User: The target is a HicB-like antitoxin domain-containing protein from bacteria: MKTFGRIYRAIVEPDDPKGFVAILPAIPGLVAHGDSEETAVGLLRELLRNRLVQLEGAGQSLPEDNIQIVWDEEDEEAGAKLITVEV

The starting design is a 94-residue minibinder: MTEEERAEARRRAFQRAKAAGLSTIKAWLYRLIWRAIRRASRYSDERAEELLREVVDLAEEARDELPPGDKEAFEEFWRELVEFFERARLRARR

Predicted complex (target, then binder):
């Protein structure tokens, strides 16, 4: 398994009617769903790894996770959590 | 929270995102689009559209403040995000 030695922050929250969703603020468009938080995060990690492999193979720089995470009360109401994923 | 309080919180967060830079603005708009998708599945299309209209207004405000060279890149980002919303909303209905 190729590793990049990079850590990205992810937001994980319940999805309705069921399951969980995980997104990466630093890379808009990456989203994964799962029946549990662990499944959603695991799938997101794989999507991220694949994106980084694709970018590296194309000779492009890898995106950094250096943005400010903006958070408001609606995120709290949704049950959103901020976690890290390592690839 | 009341709907007014929620709208004010989103506006305050948007101002923080603008101060933090373009990448943070994009991330915040993406978060808000995601919220609109969830409103469609949890409540109604009407509730989702109310938020989407607000997000469109915020995106236009951000775009108007960008240098000319960044506007085109922002338009591409925005187009992709709207397509993401439509695909995700249709799937949520199933």

How does it sit?

Advisor: Every structure and outcome here is a computed estimate, not a measurement. The binder's second helix lays A27, W28, Y30 and W34 over a nonpolar patch that includes target V21, I23, P25, P28 and V70. Arginines from its first two helices pair with target E13, D72, E74, D75 and E77.

User: Characterise the outcome of swapping the binder's R to L at position 10 and A to D at position 17.

Advisor: R10 forms a salt bridge with target E74, and A17 grazes target V70. Predicted binding is greatly impaired. The binder shifts, L10 only brushes target D72, and D17 finds no lasting partner. Losing positive charge and adding negative charge probably suits this acidic surface poorly, though the swaps' effects cannot be separated.

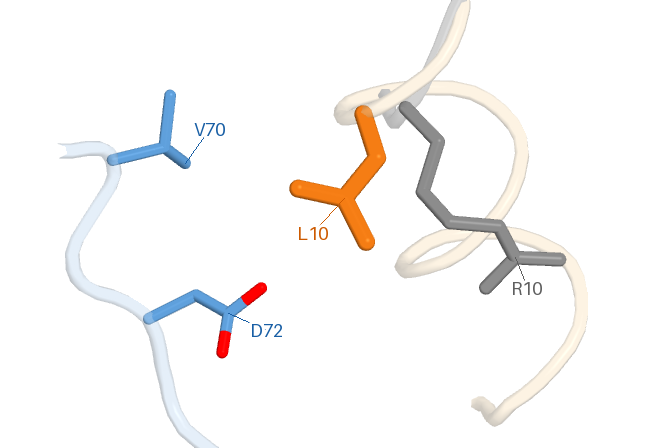
R to L at position 10 near target V70 and D72, with the old binder laid onto the new pose, the old side chain gray, the new one orange and target residues blue. In every panel, a dashed line is a polar contact in that particular model; the description keeps to bonds found in a majority of the models.

User: A to E at position 9 with Y to M at position 30: gain, loss, or wash?

Advisor: A9 skims target D72, while Y30 rests against target I23, P28 and G29. A predicted loss. M30 keeps only target P28, and E9 sits near the like charge of target D72. Repulsion or the missing ring could be responsible.

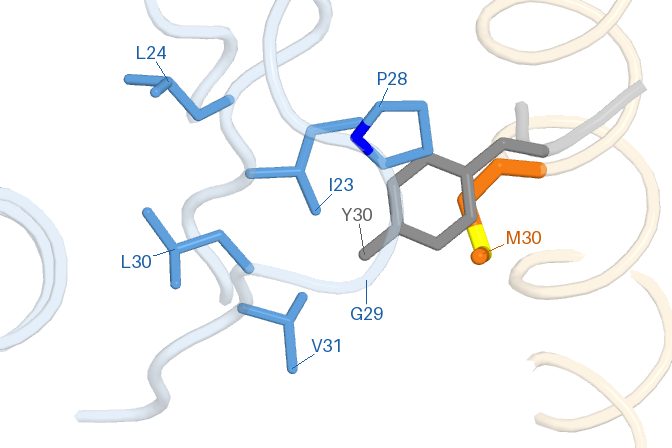
Y to M at position 30, with target I23, P28 and G29.

User: How does A to G at position 27 fare?

Advisor: A27 nestles against target P25. The variant is predicted to fare far worse, with no reliable placement on the target. Glycine removes the contacting methyl group and may also loosen the helix.

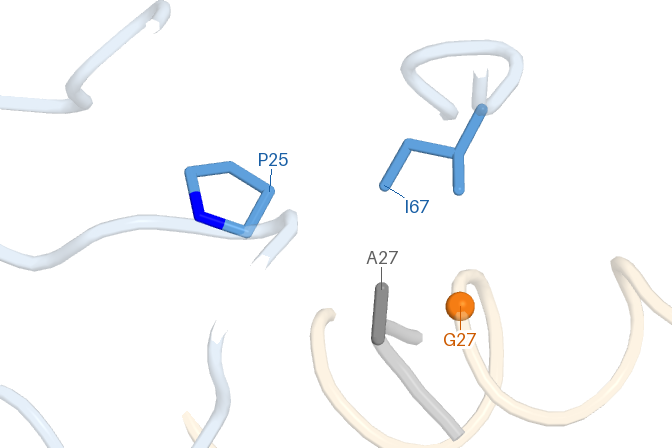
A to G at position 27, overlaid on the earlier pose beside target P25 and I67.

User: Report the expected outcome of A to P at position 17 with S to Y at position 23.

Advisor: A17 and S23 lightly touch target V70 and I67, respectively. Binding is expected to be severely impaired, and no trustworthy pose emerges. Proline may disrupt the first helix, or tyrosine may be too bulky here.

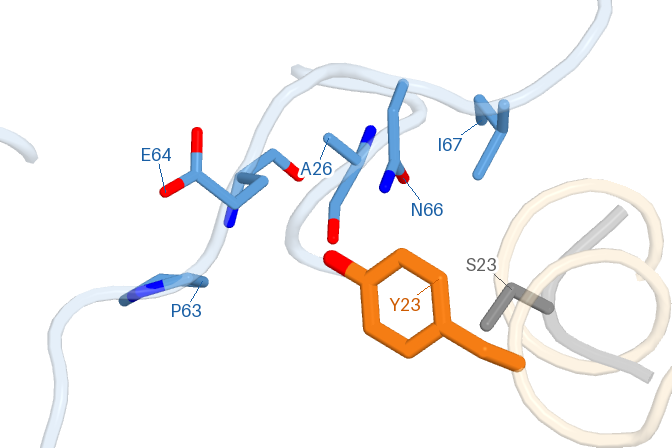
S to Y at position 23, overlaid on the earlier pose near target N66 and I67.

User: What does A to R at position 13 do to binding?

Advisor: A13 just reaches target V70. Predicted binding is greatly impaired, and the pose becomes uncertain. Despite the target's nearby acids, there is probably too little room for arginine.

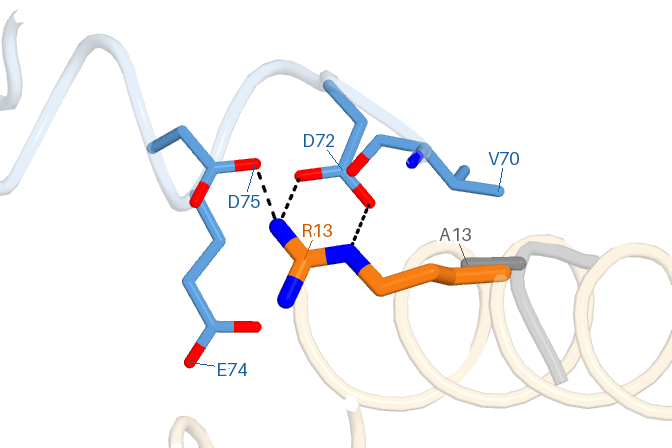
A to R at position 13, with target V70, D72, E74 and D75.

User: Quick check on W to Y at position 28: gain, loss, or wash?

Advisor: W28 leans on target V70. A predicted gain, so this variant replaces the start as the working design. Y28 keeps that contact and adds a hydrogen bond to target D72, while binder F84 settles against target G29. Tyrosine seems to suit this boundary, offering a ring to the valine and a hydroxyl to the acid.

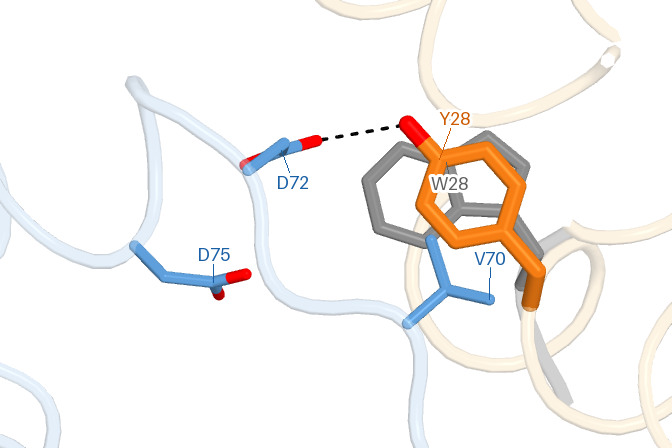
W to Y at position 28, with target V70, D72 and D75.

User: How does R to L at position 38 compare with the working design?

Advisor: R38 forms salt bridges with target E13 and D15 and a hydrogen bond to the backbone of target P14. The variant fares worse in the prediction. L38 merely grazes target D15 and V21, and binder Y30 and W34 lose contacts too. The arginine's polar bonds probably steady this stretch of helix.

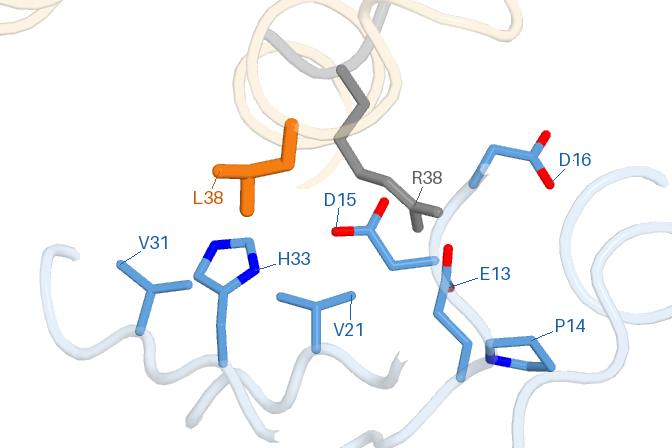
R to L at position 38, with target E13, P14, D15 and V21.

User: What is expected from R to Y at position 12 with R to H at position 35?

Advisor: R12 pairs with target E73, and R35 with target D72, E74 and D75. Binding is expected to be far weaker, with no dependable pose. Both swaps remove positive charge facing acids, a plausible cause that cannot be assigned to either alone.

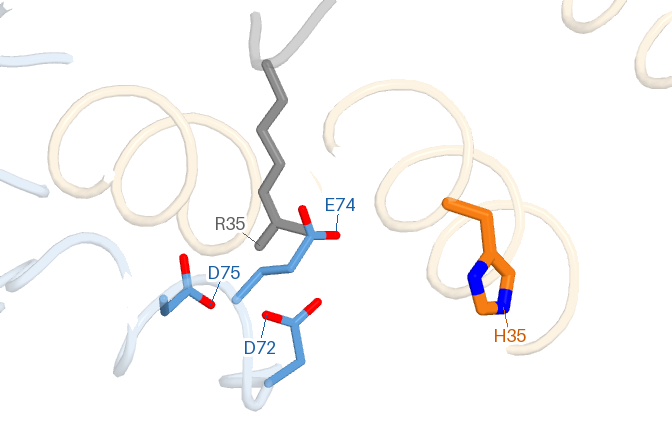
R to H at position 35, overlaid on the earlier pose near target D72, E74 and D75.

User: Characterise the outcome of R to E at position 42.

Advisor: R42 lies against target D16. Modelled binding is greatly impaired. E42 still touches that aspartate, so the like charges probably repel. Elsewhere, binder R35 trades its salt bridge with target E74 for one with target E13, and binder Y30 and F84 lose interactions with target G29.

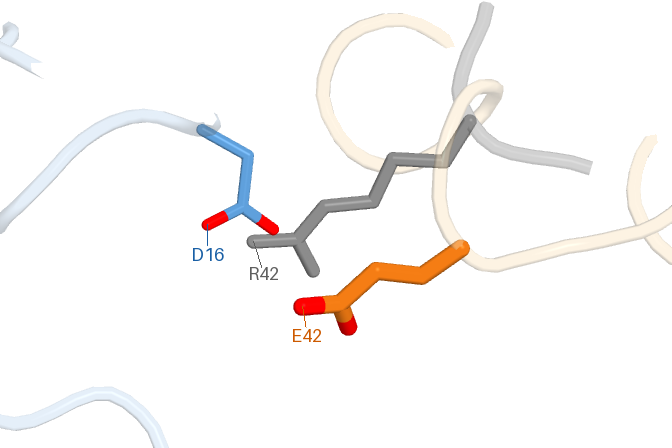
R to E at position 42 beside target D16, with the old binder laid onto the new pose.

User: R to L at position 10 with R to Q at position 31: gain, loss, or wash?

Advisor: R10 pairs with target E74, while R31 meets target I11, D75 and the V70 backbone. A predicted wash, so the working design stays. In a shifted pose, L10 skims target V70, and Q31 touches target P25, I69 and V70 and hydrogen-bonds to the target backbone at Q68 and V70. Binder R6 gains salt bridges to target D72 and E73. These new interactions may offset the lost ones.

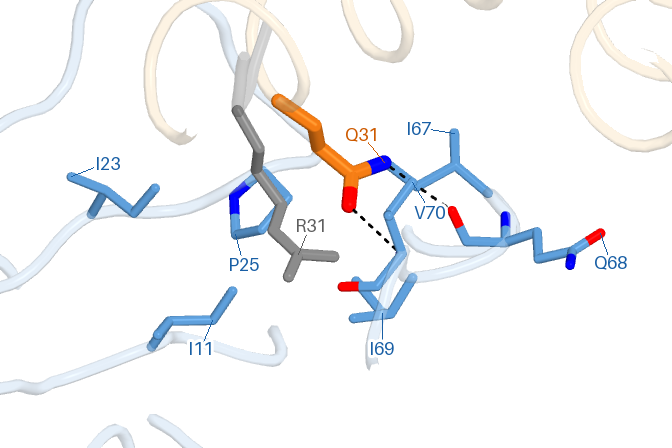
R to Q at position 31, with target I11, P25, Q68, I69 and V70.

User: How does M to P at position 1 with R to W at position 35 fare?

Advisor: M1 touches target E73 and E77, and R35 bridges target D72, E74 and D75. The variant is predicted to fare far worse. P1 retains only target E73, and W35 offers just a hydrogen bond to target D75. The lost salt bridges are a likely cause, although proline may contribute.

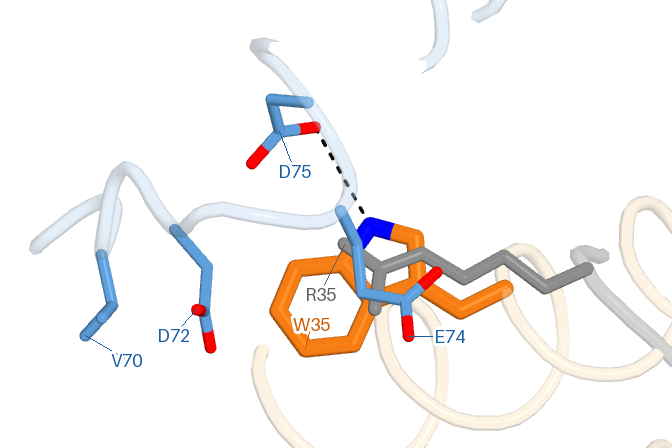
R to W at position 35, with target V70, D72, E74 and D75.

User: Report the expected outcome of R to D at position 12 with Y to D at position 28.

Advisor: R12 pairs with target E73, and Y28 contacts target V70 and D72. Expected binding is severely impaired, and the binder cannot be placed with confidence. Both aspartates would face an acidic stretch, so repulsion probably compounds the loss of the ring.

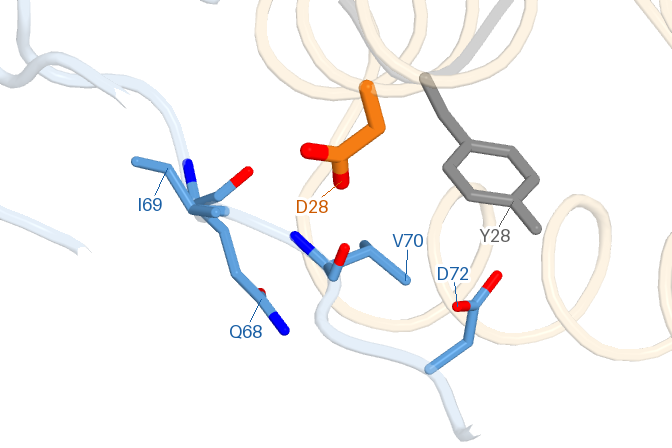
Y to D at position 28, overlaid on the earlier pose near target V70 and D72.

User: What does I to K at position 37 do to binding?

Advisor: I37 has no consistent contact with the target. Predicted binding is impaired. K37 has none either, so direct contacts do not explain this. Binder Y30 and W34 both slip off target I23, suggesting an indirect effect.

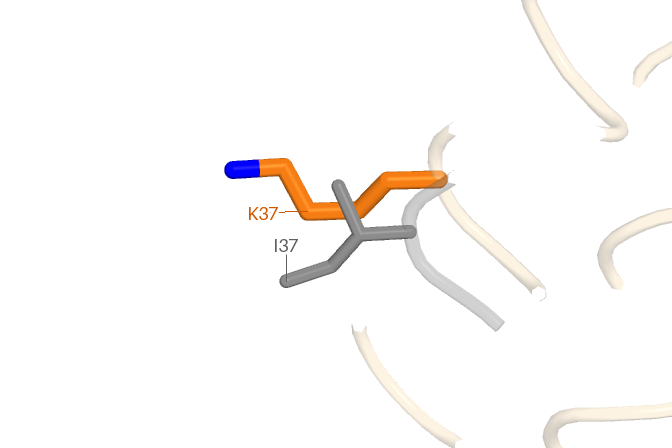
I to K at position 37, with no target residue close enough to draw.

User: A to P at position 13 with L to Q at position 81: gain, loss, or wash?

Advisor: In the working design, A13 sits against target D72, and L81 has no stable target partner. A large predicted loss. P13 touches target V70 and D72, and Q81 brushes target P28, but binder M1 and R12 lose their bonds to target E77 and E73, respectively. Proline may distort the first helix, or glutamine may unsettle the binder's own packing.

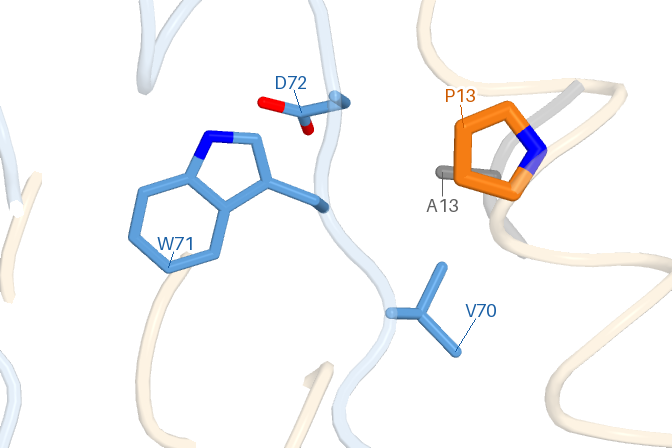
A to P at position 13, with target V70, W71 and D72.

User: How does S to N at position 23 with F to Y at position 85 fare?

Advisor: S23 grazes target I67, and F85 makes no lasting target contact. The variant is predicted to fare better and becomes the working design. N23 lightly touches target N66 and I67, while Y85 still lacks a partner. Binder A27 gains contact with target I67, and binder A13 loses target D72. These small changes do not clearly explain the gain, and neither swap can be credited alone.

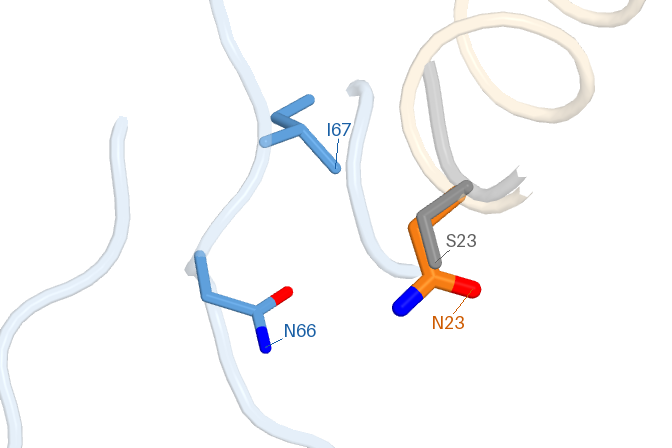
S to N at position 23, with target N66 and I67.

User: What is expected from A to T at position 27?

Advisor: A27 now fits against target P25 and I67. Binding is expected to be impaired. T27 keeps only target P25, and binder Y30 loses target I23 and P25, though binder N23 settles onto target I67. Since glycine also does poorly, alanine seems to be about the size this spot accepts.

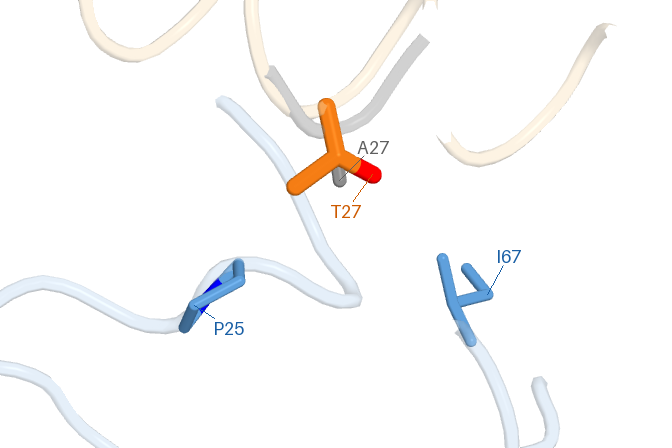
A to T at position 27, with target P25 and I67.

User: Which design comes out best overall?

Advisor: The one carrying S to N at position 23, W to Y at position 28 and F to Y at position 85. Its interface is confidently modelled, and its predicted binding is far better than the start's. Its sequence is: MTEEERAEARRRAFQRAKAAGLNTIKAYLYRLIWRAIRRASRYSDERAEELLREVVDLAEEARDELPPGDKEAFEEFWRELVEFYERARLRARR

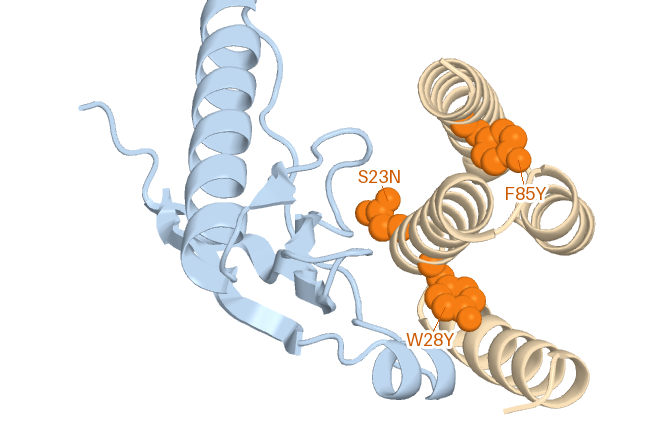
The final complex, with the target pale blue, the binder pale orange and side chains that differ from the start as orange spheres.

User: What does this target want from a binder?

Advisor: The predictions favor a helix with a snug nonpolar center and positive charge around it. In the center, they favor a small A27 against target P25 and I67, aromatic Y30 and W34 over the patch around target I23, and Y28 spanning target V70 and D72. Binder N23 and Y85 are supported only as a pair.

Around that center, they favor R38 facing target E13 and D15, and R42 facing target D16. Binder R35 and R12 appear to serve the target's acids from D72 to D75, although that evidence comes from combined swaps. Not every arginine is needed, since R10 and R31 can be replaced together with little predicted change.

The predictions argue against placing acids opposite the target's acids, shrinking or enlarging binder A27, and putting arginine at position 13 or lysine at position 37. Proline within the binder's first helix is probably best avoided too.